Scientist: This site on a HIT domain-containing protein from Bacillales mixes hydrophobic side chains with polar loops. How does a minibinder cover the greasy surface while satisfying the polar groups beside it?

The target sequence is: MEANCLGCRLALQMEKVHVIYEDNYVSCILDHNPFNEGYALIIPKAHFLEVEDFDQDTAAAVMNASRLISRAIRTAYSPDGITICQNGGIFSELSHYHMHIVPRY

The 84-residue starting binder is: NEEKRLLIRQLIPQTAIYLEMAETDDPELRLRYKALAKMYANQAEELQREMGLPPIKFDFSFVDVPEEEVEKLAEKFAAEMAAQ

Here is the predicted structure of the unmutated complex.
Amino acid sequence: MEANCLGCRLALQMEKVHVIYEDNYVSCILDHNPFNEGYALIIPKAHFLEVEDFDQDTAAAVMNASRLISRAIRTAYSPDGITICQNGGIFSELSHYHMHIVPRY
Amino acid sequence: NEEKRLLIRQLIPQTAIYLEMAETDDPELRLRYKALAKMYANQAEELQREMGLPPIKFDFSFVDVPEEEVEKLAEKFAAEMAAQ
């Protein structure tokens, strides 16, 4: 846990966030923008910058959460498709890995 | 009313997530997850009704657990959450 990292604080629910799922390795929160229904973030609880930094347990947990969230989004919102993406380096909004799950219409 | 809309936004995916998790061979987890999904669905339905919004319906029938046990446990979870 890195106390100065906003991503760590989000994953550990130390900020006011809308958590829809968590396990020992990840927290899944909703995007705060009301126009992005079903847009979710999967955030590892450990401090990783990039996907290649994951240990195997974290990698499995992130992918398993992405499967669970994607199925839930289809059930709840019936999107035309789902984009799964991540930004690295200078294009990341946080100095902490996070996966975007984005319902598309 | 804005606060209620935000709560509904959270409750809908929470219901769907726990319904997905309820598809398990473990009977204890099946009951627990169905009850959590039911609790969230009930809360969303109540808020939608209070706001005059049409409810979003979820199909619980594919999870094979007695409805009486699910309702009892869902009420227990709701009471525990309210006490926090």

Colleague: We can compare variants with the working design, the best so far. All structures and outcomes here are computed predictions, not measurements. The binder initially meets the target mainly through its first helix, helped by F58 in a loop.

Scientist: Take the binder mutations M21->I and F58->H. M21 rests against target Y21 and L68, and F58 against target T75. What happens?

Colleague: The variant ranks worse, with no reliable placement on the target. Either branching at 21 or polarity at 58 could be responsible.

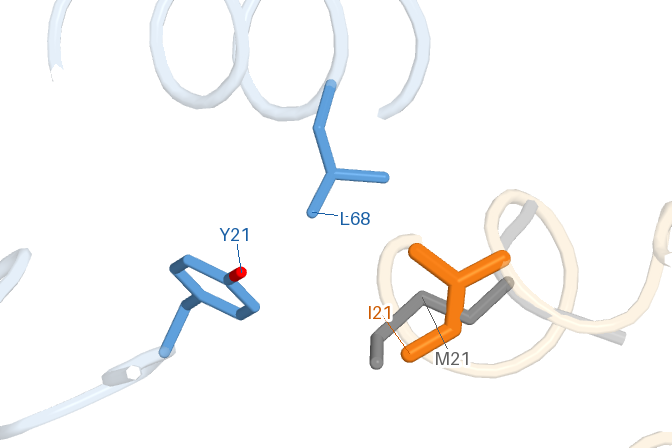
M21->I is overlaid on the earlier pose by target Y21 and L68, with the old side chain gray, the new orange and target residues blue. These views use one predicted model apiece and draw its polar contacts as dashes; the description keeps to bonds found in a majority of the models.

Scientist: What about A16->I with I17->M? A16 touches target A72 and T75, while I17 sits among target I20, Y21, L68, I69 and A72.

Colleague: That scores below the start, and its pose is uncertain. Isoleucine may crowd the target helix, but the methionine could matter too.

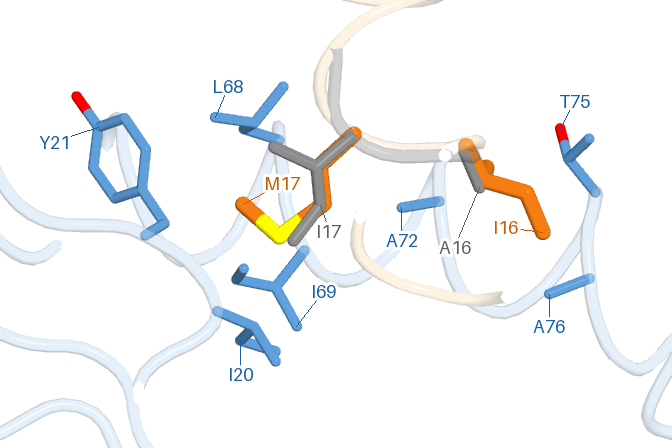
A16->I and I17->M are overlaid on the earlier pose near target I20, L68, A72 and T75.

Scientist: And Q14->W with I17->L? Q14 touches target I20 and hydrogen-bonds to the target's V19 backbone, beside I17's hydrophobic patch.

Colleague: The pair is predicted to diminish binding. No dependable pose emerges, so tryptophan's bulk and leucine's different branching are only possible causes.

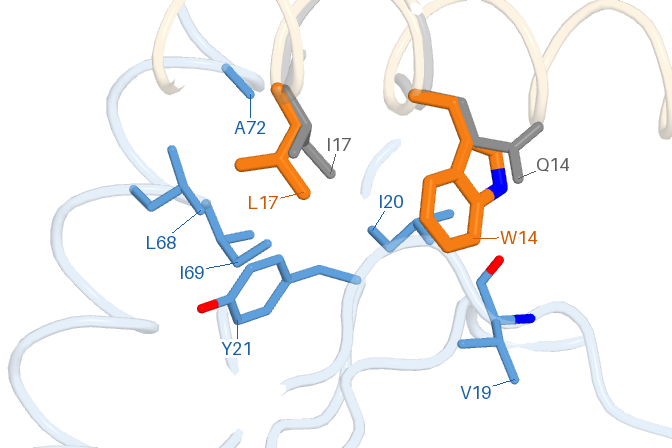
Q14->W and I17->L are overlaid on the earlier pose near target V19, I20 and L68.

Scientist: Binder E20 lies against target L68 and R71. Suppose E20->K accompanies M21->I, next to target Y21?

Colleague: It ranks worse, without a settled pose. Lysine might repel target R71, although M21->I is shared with an earlier losing variant.

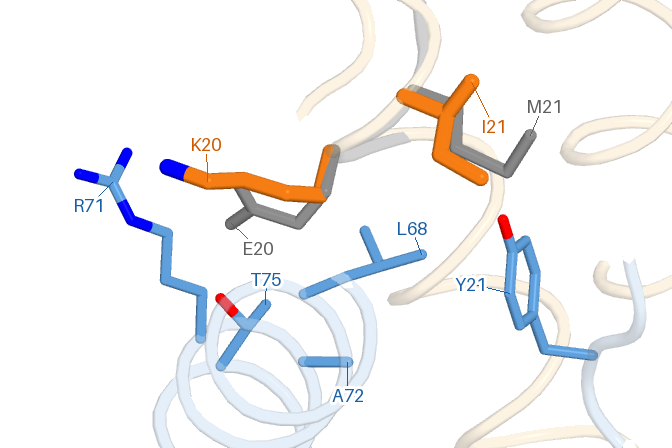
E20->K and M21->I are overlaid on the earlier pose near target Y21, L68 and R71.

Scientist: How do A16->G and M21->L fare, changing the contacts with target A72 and T75, and with target Y21 and L68?

Colleague: They score below the start, and the new contacts are unclear. Glycine removes a methyl group and tends to destabilize helices, which may contribute.

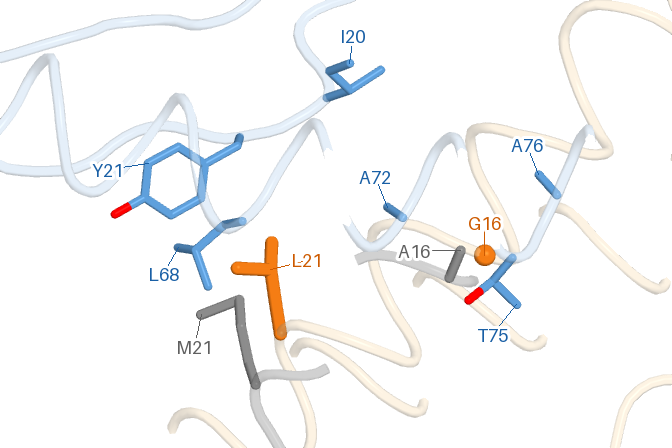
A16->G and M21->L are shown with target Y21, L68, A72 and T75.

Scientist: Then M21->S with F58->Y, at the residues touching target Y21, L68 and T75?

Colleague: Predicted binding diminishes, and the placement is unreliable. Serine probably covers the hydrophobic surface poorly, but its effect can't be separated from tyrosine's.

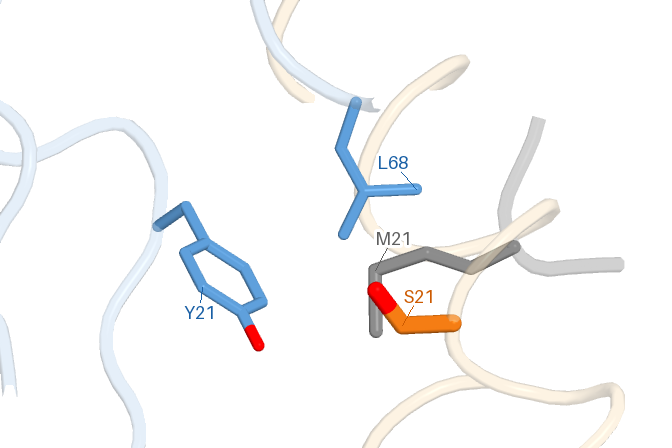
M21->S is shown beside target Y21 and L68.

Scientist: What does I17->V do alone, in the patch formed by target I20, Y21, L68, I69 and A72?

Colleague: It ranks better and becomes the working design. Valine keeps target Y21, L68 and A72 while giving up I20 and I69. Perhaps the smaller side chain, still branched near the backbone, lets the helix seat more comfortably.

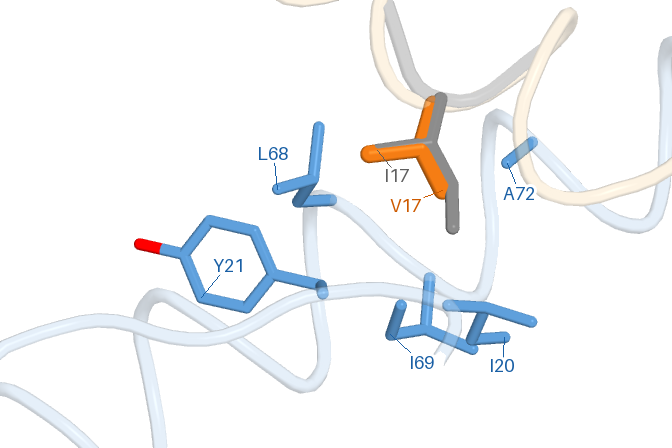
I17->V is shown among target I20, Y21, L68, I69 and A72.

Scientist: Binder R9 now touches target P34 and hydrogen-bonds to the target's N36 backbone. What about R9->P, plus F58->H beside target T75?

Colleague: That ranks far worse, with no trustworthy pose. Proline lacks arginine's hydrogen-bond donors and may distort the helix, though F58->H could share the blame.

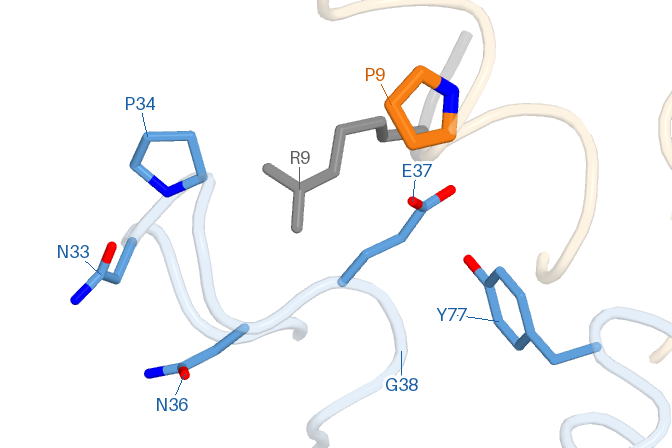
R9->P is shown near target P34, N36 and E37.

Scientist: Consider L6->M with Q14->L. L6 only grazes target P34, and Q14 still contacts target I20 and the V19 backbone.

Colleague: This scores far above the working design, so both mutations carry forward. M6 settles against target H18 and L30, while L14 keeps target I20 without the hydrogen bond. Binder Q10 loses its bond to target H18, and binder P13 leaves target L30. Improved hydrophobic packing plausibly outweighs those losses, but the credit belongs to the pair.

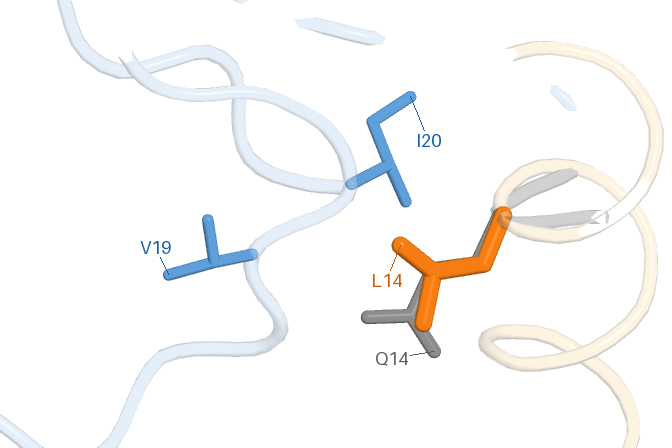
Q14->L is shown beside target V19 and I20.

Scientist: With L14 lying on target I20, what follows from L14->R?

Colleague: The variant ranks worse. R14 keeps that contact and bonds to the target's V19 backbone, while binder Q10 switches its bond from there to target H18. Binder M6 trades target H18 and L30 for P34. Leucine seems to support a better arrangement of its neighbours.

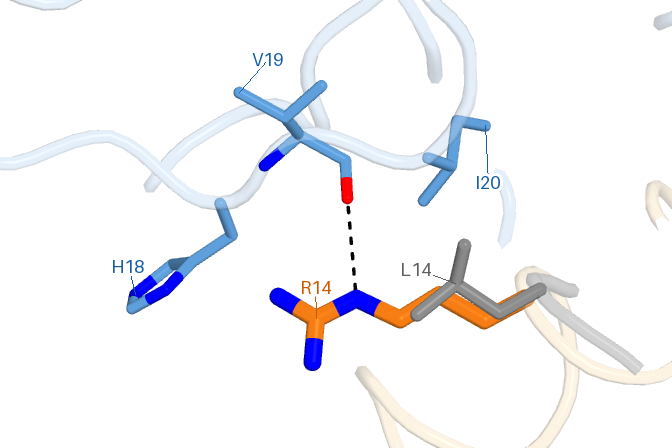
L14->R is shown with target H18, V19 and I20.

Scientist: E20 currently touches target L68 and R71 and hydrogen-bonds to target T75. How about shortening it with E20->D?

Colleague: That is predicted to diminish binding. D20 forms a salt bridge with target R71 but loses L68 and T75. Binder M6 also leaves target L30, and binder V17 leaves target A72. The charge pairing apparently can't compensate for the shorter reach.

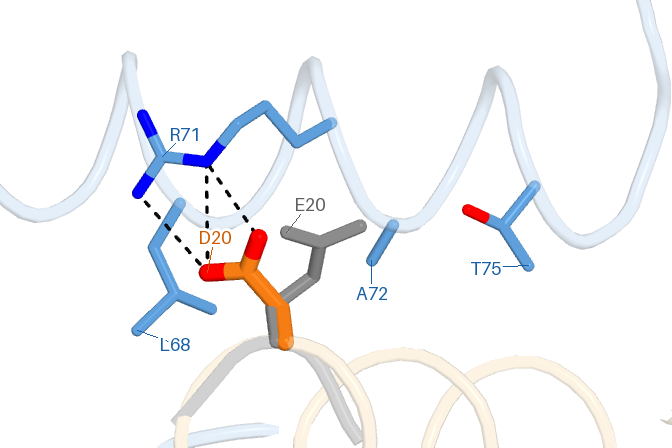
E20->D is shown with target L68, R71 and T75.

Scientist: And E20->Q with M21->W, where both original residues touch target L68?

Colleague: It scores far below the working design and has no convincing placement. Tryptophan may be too large beside target Y21 and L68, though glutamine's part is unresolved.

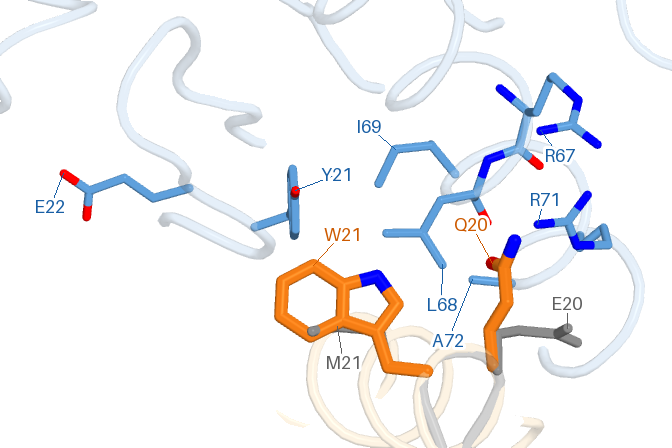
E20->Q and M21->W are overlaid on the earlier pose near target Y21, L68 and R71.

Scientist: Q10 leans on target H18 and bonds to the target's V19 backbone. What if Q10->H joins A16->I, beside target A72 and T75?

Colleague: The result ranks far worse. The binder shifts: H10 merely brushes target D31 and E37, I16 meets target T75 and A76, and M6 loses target H18 and L30. Either the missing backbone bond or the added bulk could displace the helix.

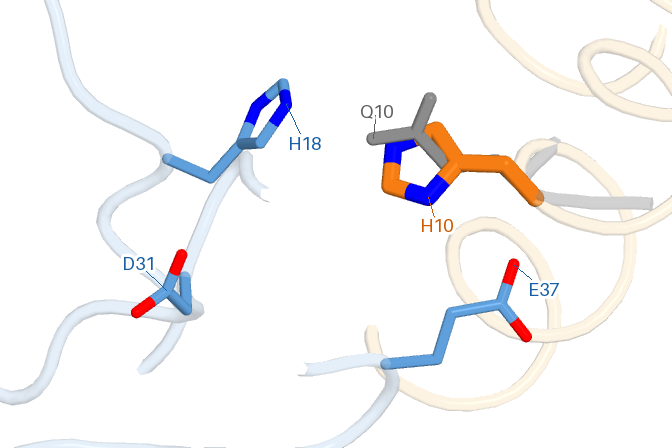
Q10->H is shown near target H18, D31 and E37, with the old binder overlaid on the new pose.

Scientist: How about R9->W and I12->Y? Here R9 touches target P34 and bonds to its backbone, and I12 contacts target Y77.

Colleague: They are predicted to diminish binding sharply. W9 lies along target P34, N36 and E37, with a backbone hydrogen bond to target Y77, which Y12 also touches. The bond to P34 disappears, but the contacts don't readily explain so large a drop.

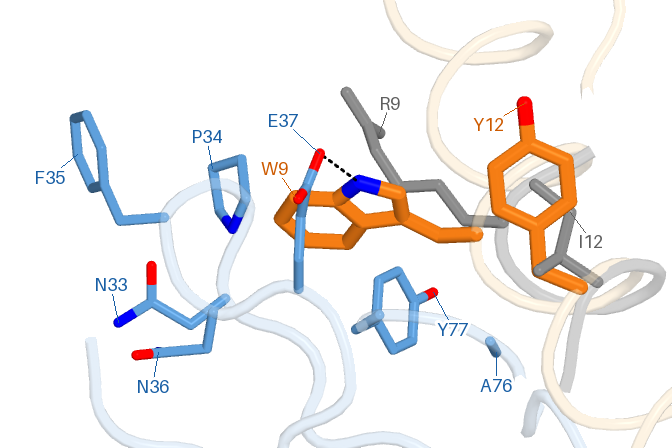
R9->W and I12->Y are shown with target P34, N36, E37 and Y77.

Scientist: What about Q10->I alone, replacing the glutamine at target H18 and V19?

Colleague: It ranks far worse, and no clear pose remains. Isoleucine's side chain can't hydrogen-bond to the target backbone, which suggests that glutamine's amide is an important anchor.

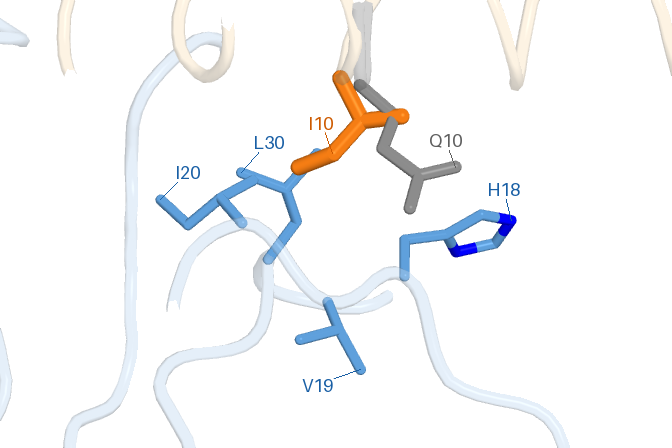
Q10->I is overlaid on the earlier pose near target H18 and V19.

Scientist: P13 touches target I20, while I56, in a binder loop, has no steady partner. What do P13->M and I56->K do?

Colleague: Together they are predicted to boost binding, and both enter the working design. M13 reaches target I20, A72, I73 and Y77. K56 rests on target A76 and bonds to its backbone. Binder E3 gains a salt bridge with target K16, and binder R9 gains target E37 and a bond to the target's N33 backbone. Fuller packing, a more regular helix and the loop contact could each contribute.

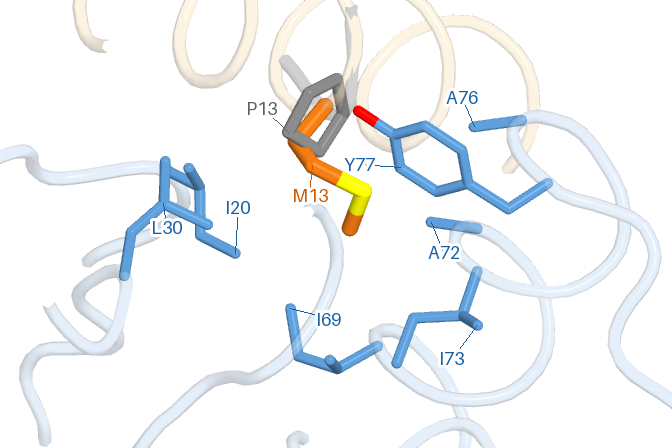
P13->M is shown among target I20, A72, I73 and Y77.

Scientist: Now R9->Y with M21->F? R9 engages target N33, P34 and E37, and M21 still covers target Y21 and L68.

Colleague: The ranking is about the same, so neither is kept. Y9 retains target P34 and E37 and bonds to the P34 backbone, while F21 keeps methionine's partners. Other contacts come and go, but both replacements seem to do similar jobs to the originals.

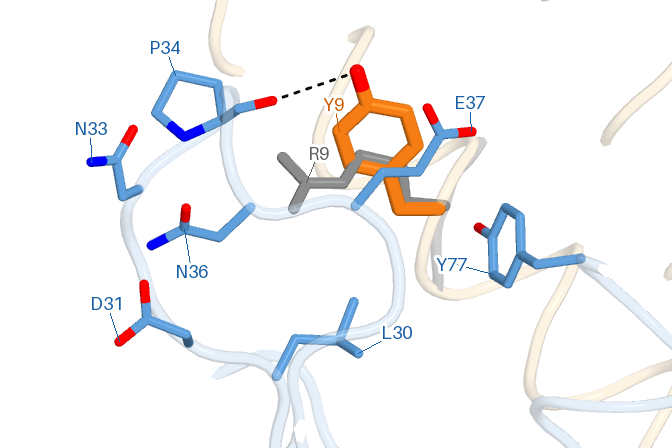
R9->Y is shown near target N33, P34 and E37.

Scientist: What of P54->E, at a loop residue with no consistent target contact?

Colleague: It scores roughly level and isn't adopted. E54 finds no steady partner either, which probably explains the tie, although binder R9 adds a bond to the target's D31 backbone.

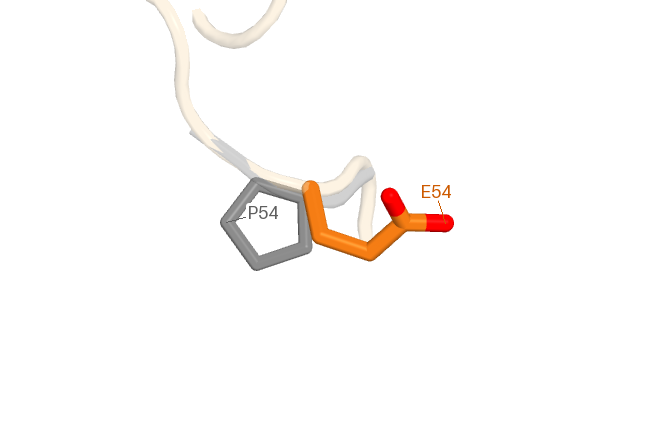
P54->E is shown with no target residue close enough to draw.

Scientist: And E2->Q with E20->W? E2 skims target P34, while E20 touches target L68 and R71 and bonds to T75.

Colleague: Predicted binding is essentially unchanged, and the working design stays. Q2 has no stable contact. W20 touches target R71 and bonds to its backbone and to target T75. Set beside the aspartate variant, this hints that reaching T75 matters more than negative charge.

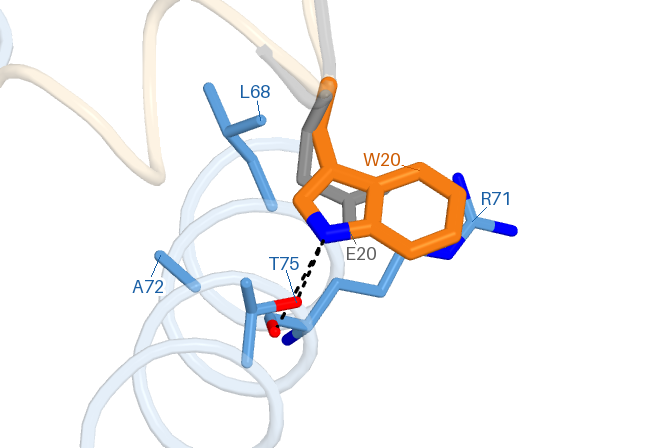
E20->W is shown with target L68, R71 and T75.

Scientist: Which design ranks best overall?

Colleague: The one carrying L6->M, P13->M, Q14->L, I17->V and I56->K. It ranks far better than the start, with a confidently predicted interface.

Its sequence is: NEEKRMLIRQLIMLTAVYLEMAETDDPELRLRYKALAKMYANQAEELQREMGLPPKKFDFSFVDVPEEEVEKLAEKFAAEMAAQ

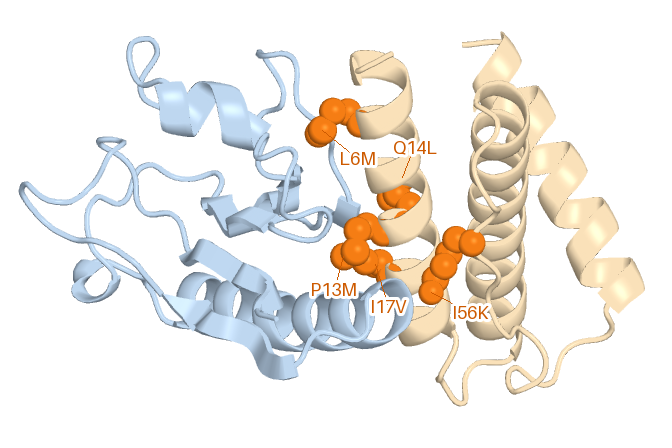
The final complex shows the target pale blue, the binder pale orange and side chains that differ from the start as orange spheres.

Scientist: So what does this target want from a binder?

Colleague: The predictions favor a helix with a carefully sized hydrophobic face. Binder M6 covers target H18 and L30, M13 spans target I20 to Y77, and L14 lies on target I20. Small A16 faces target A72 and T75, while compact V17 and longer M21 meet target Y21 and L68.

Around that face, they favor side chains that can reach hydrogen-bond partners: Q10 to the target's V19 backbone, R9 to its N33 backbone, E20 to its T75, and K56 to its A76 backbone. Tyrosine at 9, tryptophan at 20 and phenylalanine at 21 appear tolerated in their paired variants.

On the binder, the predictions argue against isoleucine at 10, arginine at 14 and aspartate at 20. Paired mutations suggest, less firmly, keeping A16 and F58, and avoiding proline or tryptophan at 9 and small, branched aliphatic or very bulky residues at 21.